The target was a Tubby C-terminal domain-containing protein from Paenibacillus, possibly just one domain of it: MSLEGRHIHSELHVKIMDSSPWLGRRKWAITTMREGRESLSFLKDRSKIATHPRLIWTNEEHEYVIAKDPLNRTTTISDSCSHAVVGEIAKVPGGKLNQRELVIYDNALCPLVLPCIDRIMKTIY

The starting design was a 94-residue minibinder: QEPDETLELEDDDGTVRVRITDDEVIFEFPDGEIITGPKSYFDDELAIIALLVQRALRKVGTERHFKYKASDGSSFEVRFFPNGKTIIRYQDPN

Predicted complex (target, then binder):
Amino acid sequence: MSLEGRHIHSELHVKIMDSSPWLGRRKWAITTMREGRESLSFLKDRSKIATHPRLIWTNEEHEYVIAKDPLNRTTTISDSCSHAVVGEIAKVPGGKLNQRELVIYDNALCPLVLPCIDRIMKTIY
Amino acid sequence: QEPDETLELEDDDGTVRVRITDDEVIFEFPDGEIITGPKSYFDDELAIIALLVQRALRKVGTERHFKYKASDGSSFEVRFFPNGKTIIRYQDPN
Repeated sequence: MSLEGRHIHSELHVKIMDSSPWLGRRKWAITTMREGRESLSFLKDRSKIATHPRLIWTNEEHEYVIAKDPLNRTTTISDSCSHAVVGEIAKVPGGKLNQRELVIYDNALCPLVLPCIDRIMKTIY
Repeated sequence: QEPDETLELEDDDGTVRVRITDDEVIFEFPDGEIITGPKSYFDDELAIIALLVQRALRKVGTERHFKYKASDGSSFEVRFFPNGKTIIRYQDPN
């Protein structure tokens, strides 16, 4: 059996920074490292009411809307321009109340960012 | 001298053995790959998910399935598909 060792701190990095002002809307920065490339994106709270989170997620090339569907409680991540759904956060079908499922459909998205978004969504609600 | 702490993750190919030493966390995968990193980096479950996803991305062209269960009852499961679709399933602690 062939063994290959890697030291993780130089090759992988995921960091969430709360950059919210003391007064005003909540903001976060998400840094990920993938295959030696660092990516930076930003998440801003644009909710109109506290029970219906609405966030704007931006990276260098794209802007996404993250909104909860009030009908089925699914959080949808959509491209702001095309309106295409690129990801979802939903209850596991037939699952327990403490379970949820994150689905990424667009292979251009770094999959590491969605767990960060899920973490941030939990701190709001 | 304190003994190393160990725990296990499930992988489609077998069990991932995780050893926690004084300074490092060591992941031993069933295919023989060994990944190590600072103990402080792996205090957060996001770092473990990032590791599993990055490993899955290196094995493009195959479906990968990882499961992790913590002692507090929390768990996560990652399924990476060859076409780039990714499913991450969480269970919060009891």

The site had three parts. Binder strand 4 paired with the target's N-terminal segment at Arg6 and Ile8, and binder strand 7 ran alongside the target strand from Arg100 to Ile104. Binder helix 2 covered a largely nonpolar patch that included target Leu12, Val14, Pro111, Leu112 and Pro115.

All structures and changes in binding described here were computed, and none was checked by experiment. Each variant was made from the best design so far, the incumbent, and compared with it.

## Variant 1: D92W

D92W was predicted to bind more weakly than the incumbent. Asp92, in the loop after binder strand 7, had formed salt bridges with target Arg100 and Lys122 and backbone hydrogen bonds with target Asn98. With tryptophan, the complex could not be modelled reliably. A bulky, uncharged ring probably suited this basic corner poorly, and the starting design stayed.

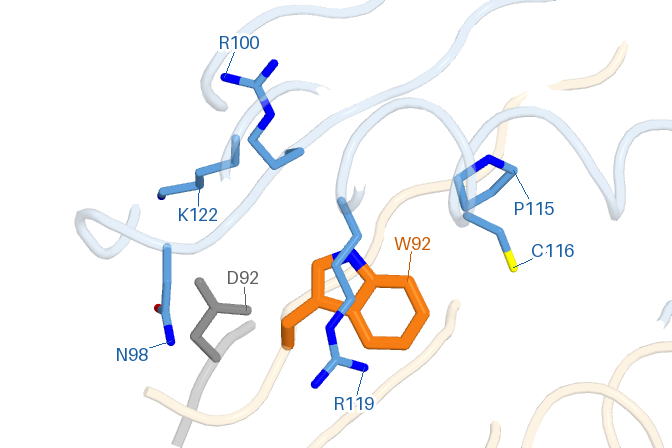
D92W near target Asn98, Arg100, Arg119 and Lys122, with the old side chain gray, the new one orange and target residues blue. These views use one predicted model apiece and draw its polar contacts as dashes; some don't hold up in repeat predictions, and the text doesn't count them.

## Variant 2: E63R

With E63R, predicted binding improved greatly. Neither glutamate nor arginine at this binder loop position kept up contact with the target. Elsewhere, binder Gln54 gained contact with target Leu112, while binder Asp92 lost its salt bridge to target Arg100 and part of its backbone bonding to target Asn98. These shifts did not explain the gain, which may have been indirect. The variant became the incumbent.

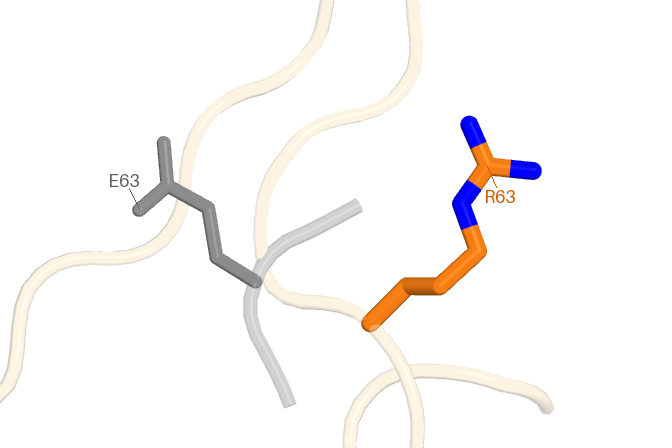
E63R, with no target residue close enough to draw.

## Variant 3: D92P

Predicted affinity after D92P was sharply reduced. In the incumbent, binder Asp92 still made a backbone hydrogen bond to target Asn98, but the proline variant had no dependable placement. Proline lacks a backbone NH and restricts loop shape. Together with the tryptophan result, this suggested that the loop preferred a small, adaptable polar residue, so Asp92 remained.

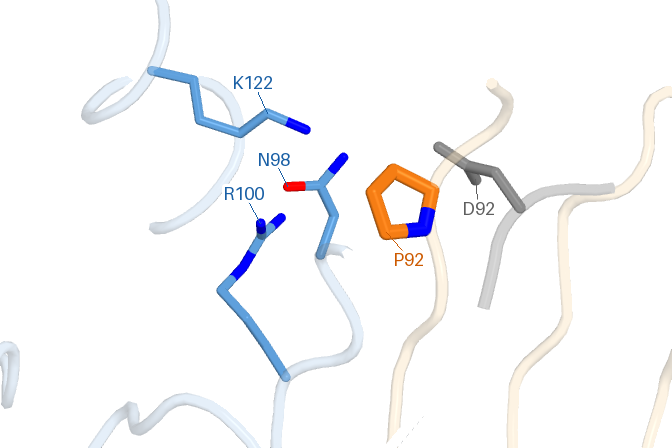
D92P beside target Asn98, Arg100 and Lys122.

## Variant 4: Q54E

Q54E was a predicted improvement. Gln54, on binder helix 2, had rested against target Leu12 and Leu112 and hydrogen-bonded to the backbone of target Met33. Glutamate kept the Leu12 contact and formed salt bridges with target Arg6 and Arg34. Binder Thr36 also gained backbone bonds to target Arg6 and Ile8. Attraction to the arginines apparently outweighed repulsion from nearby target Glu35, and Q54E joined E63R in the incumbent.

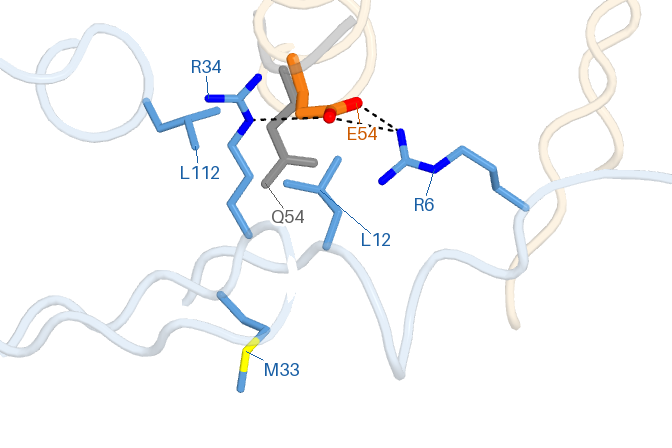
Q54E among target Arg6, Leu12, Met33, Arg34 and Leu112.

## Variant 5: T86L

The short version for T86L: likely much worse binding. On binder strand 7, leucine preserved threonine's backbone pairing and side-chain contact with target Ile104, and even reached target Pro111. The local contacts therefore offered no explanation. Threonine's beta-branched side chain may have supported the strand better, and it was kept.

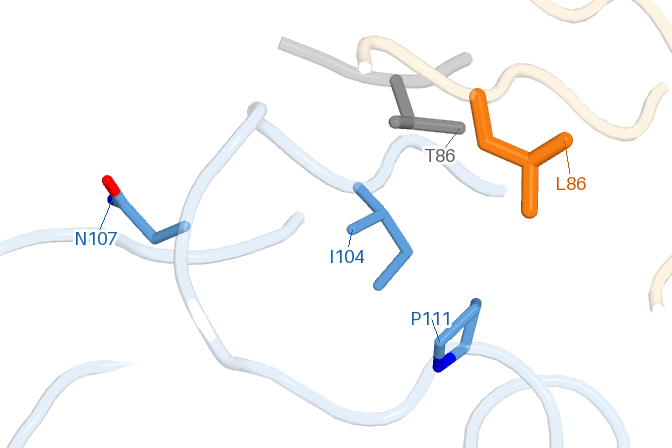
T86L near target Ile104, Asn107 and Pro111.

## Variant 6: Y90L

The Y90L variant was modelled as binding on par with the incumbent. Like the tyrosine it replaced on binder strand 7, leucine paired through its backbone with target Arg100 and lay against target Arg100 and Leu102. It lost the hydrogen bond to target Asp118, which therefore seemed dispensable. With nothing gained, Tyr90 stayed.

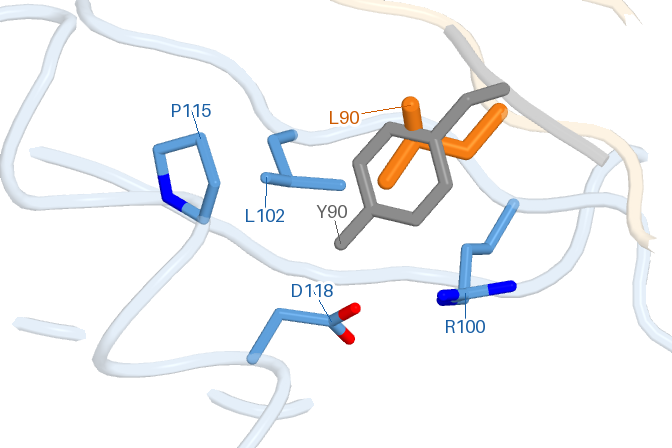
Y90L with target Arg100, Leu102, Pro115 and Asp118.

## Variant 7: G84Q

With G84Q, computed binding deteriorated steeply. Gly84, in binder strand 7, had made backbone hydrogen bonds with target Asp106 and Asn107. Glutamine lost these and only grazed target Tyr105, while binder Thr86 lost its side-chain contact with target Ile104. Glycine may have allowed a close approach or backbone shape that glutamine could not, and the mutation was dropped.

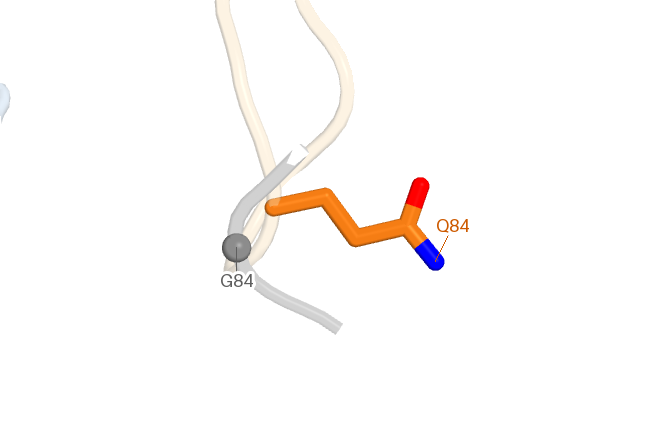
G84Q, with the old binder superimposed on the new pose and no target residue near enough to draw.

## Variant 8: P38A

Expected affinity after P38A was essentially unchanged. Pro38, on binder strand 4, had leaned against target His7 and His9, whereas alanine merely brushed His9. Binder Tyr41 also lost contact with target His13 and the backbone of target Val14. These interactions apparently contributed little, and the incumbent stood.

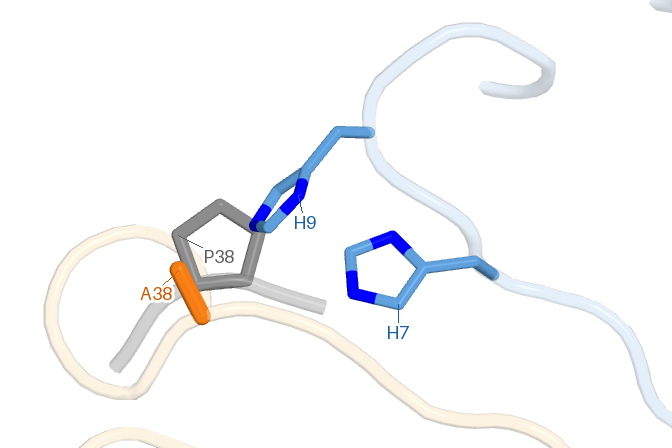
P38A next to target His7 and His9.

## Variant 9: I88E

I88E came out as a neutral change in the predictions. Glutamate kept isoleucine's backbone pairing between binder strand 7 and target Leu102, and its side chain met target Leu114 instead of Pro111. Binder Asp92 regained salt bridges with target Arg100 and Lys122, possibly offsetting the cost of a charge beside nonpolar residues. Ile88 was retained.

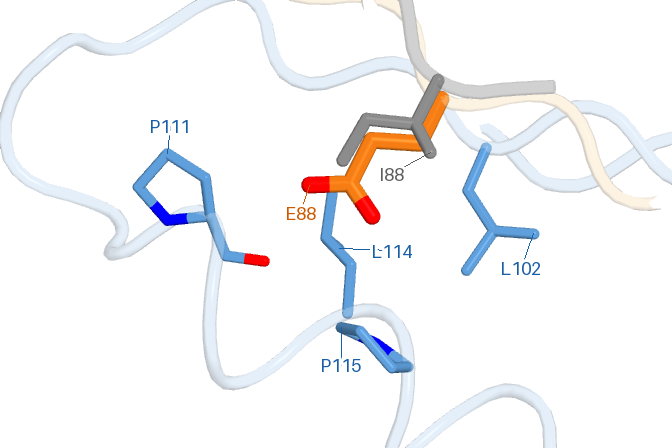
I88E near target Leu102, Pro111, Leu114 and Pro115.

## Variant 10: E33I

In short, E33I was expected to bind far worse. Glu33, on binder strand 4, had only lightly touched target Arg6, yet the isoleucine variant gave no trustworthy complex. So faint a contact hardly accounted for the loss, although a negative charge near that arginine may have helped at a distance. The glutamate stayed.

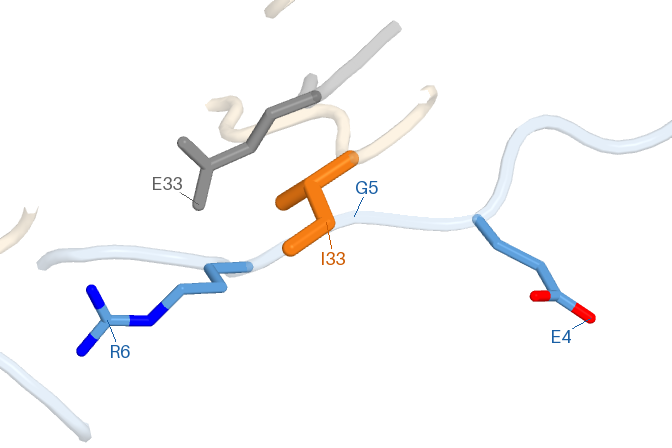
E33I near target Glu4, Gly5 and Arg6, with the variant overlaid on the earlier design's pose.

## Variant 11: E54R

Binding of the E54R variant was predicted to be much weaker than the incumbent's. The mutation reversed the charge on binder helix 2 that had paired with target Arg6 and Arg34, and no reliable binding arrangement emerged. Predictions here favored glutamate over glutamine and strongly disfavored arginine, as expected if those target arginines set the preference. Glu54 was kept.

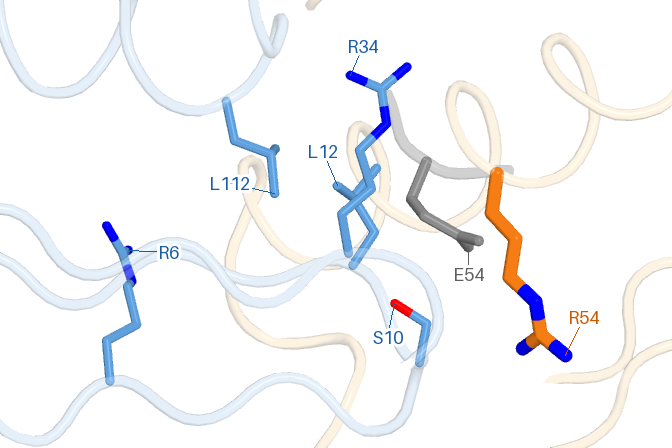
E54R among target Arg6, Ser10, Leu12, Arg34 and Leu112.

## Variant 12: T36R

With T36R, modelled binding improved. Arginine preserved threonine's backbone pairing between binder strand 4 and target Arg6 and Ile8. It gave up a side-chain hydrogen bond to the Arg6 backbone, but bonded to the backbone of target Glu4 and lay along target His7. Binder Ile34 also gained contact with target Gly5. The longer side chain probably secured more of this loop, and the mutation was carried forward.

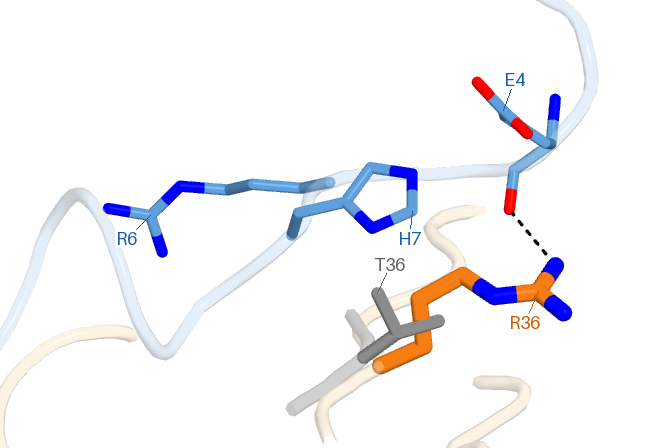
T36R alongside target Glu4, Arg6 and His7.

## Variant 13: I87Y

Computed affinity after I87Y fell sharply. Ile87, on binder strand 7, had rested against both target Glu101 and Val103. Tyrosine still touched Glu101 and added a hydrogen bond to it, but lost Val103. The new polar bond seemed a poor trade for a compact hydrophobic fit between the strands, so isoleucine remained.

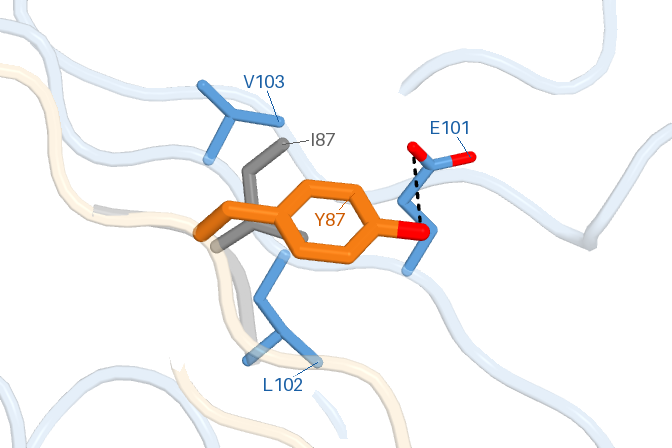
I87Y with target Glu101, Leu102 and Val103.

## Variant 14: N94Q

N94Q amounted to no real change in predicted binding. Asn94, the binder's last residue, had made a backbone hydrogen bond to target Asn98, which glutamine only skimmed. Binder Lys85 also lost contact with target Tyr105. Chain ends are often mobile, which may be why the lost bond mattered little. The mutation was not adopted.

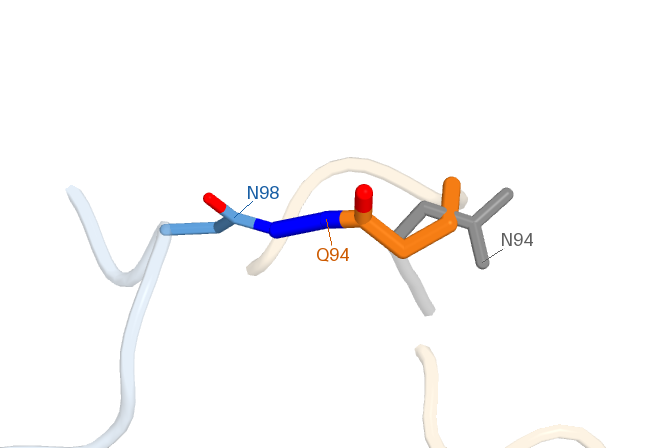
N94Q beside target Asn98.

## Variant 15: R89M

The short version for R89M: much poorer binding was predicted. Arg89, on binder strand 7, had lain against target Glu101 and formed a salt bridge with it. Methionine offered a long side chain without the charge, and the variant could not be placed on the target with any certainty. The charge pair was probably important, and Arg89 stayed.

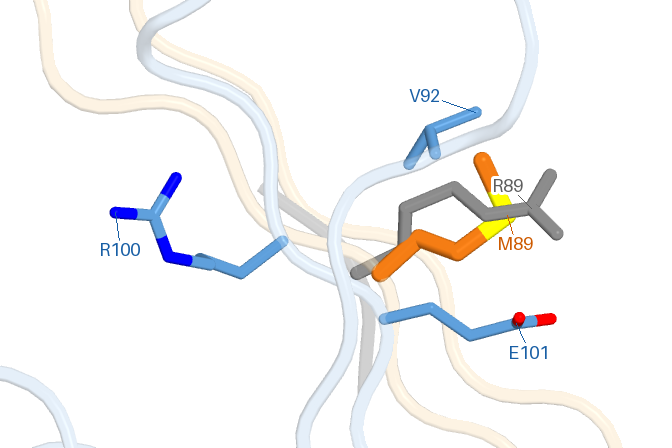
R89M near target Val92, Arg100 and Glu101.

## Variant 16: L57Y

The L57Y variant was computed to bind far more weakly than the incumbent. Tyrosine, like the leucine on binder helix 2, touched target Arg34 and Pro111. However, binder Glu54 lost its salt bridge to Arg34, and binder Ile88 lost contact with Pro111. The larger ring may have disturbed these neighbors, and the mutation was set aside.

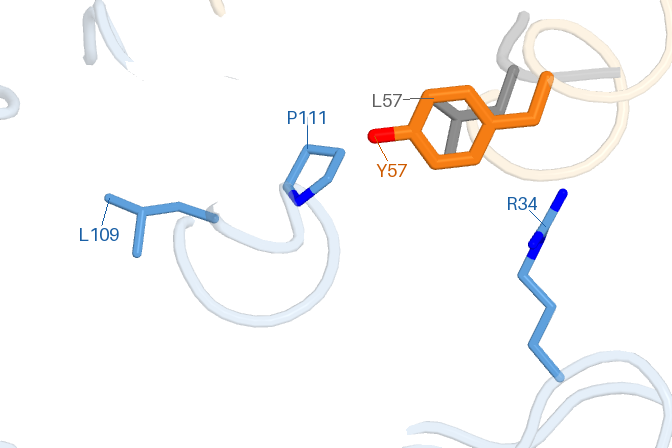
L57Y with target Arg34, Leu109 and Pro111.

## What the target wanted

The best design was E63R+Q54E+T36R. It gave a confidently modelled interface and was predicted to bind far better than the starting design.

Its sequence was: QEPDETLELEDDDGTVRVRITDDEVIFEFPDGEIIRGPKSYFDDELAIIALLVERALRKVGTRRHFKYKASDGSSFEVRFFPNGKTIIRYQDPN

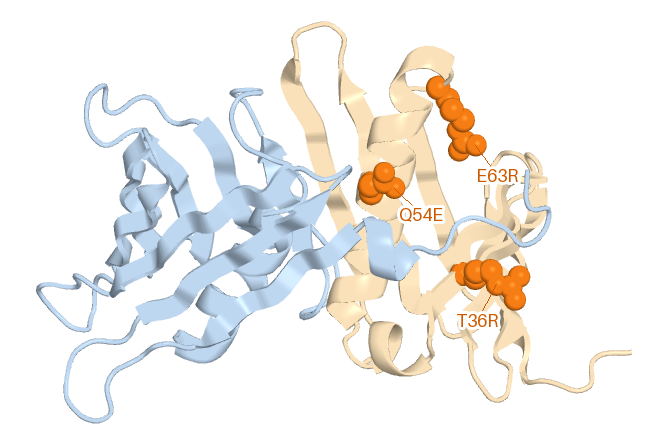
The final complex, with the target pale blue, the binder pale orange and the side chains that differ from the start as orange spheres.

The predictions favored a binder that paired backbones with two target segments and laid a helix across the nonpolar patch. On binder helix 2, they preferred an acid at 54, facing target Arg6 and Arg34, and leucine over tyrosine at 57. Binder Leu46, Ile49, Ala50 and Val53 covered the patch, but were never varied.

On binder strand 4, a long arginine at 36 was favored for reaching along the target's N-terminal loop. Strand 7 fared best with glycine at 84, beta-branched residues at 86 and 87, and a positive charge at 89 opposite target Glu101. Arginine at binder position 63 and glutamate at 33 were also preferred, for reasons the contacts left unclear.

Binder positions 38, 88, 90 and 94 each tolerated the one substitution tried. The predictions argued against a positive charge at 54, tryptophan or proline at 92, loss of charge at 33 or 89, and larger side chains at 57, 84, 86 and 87, even where these added a contact.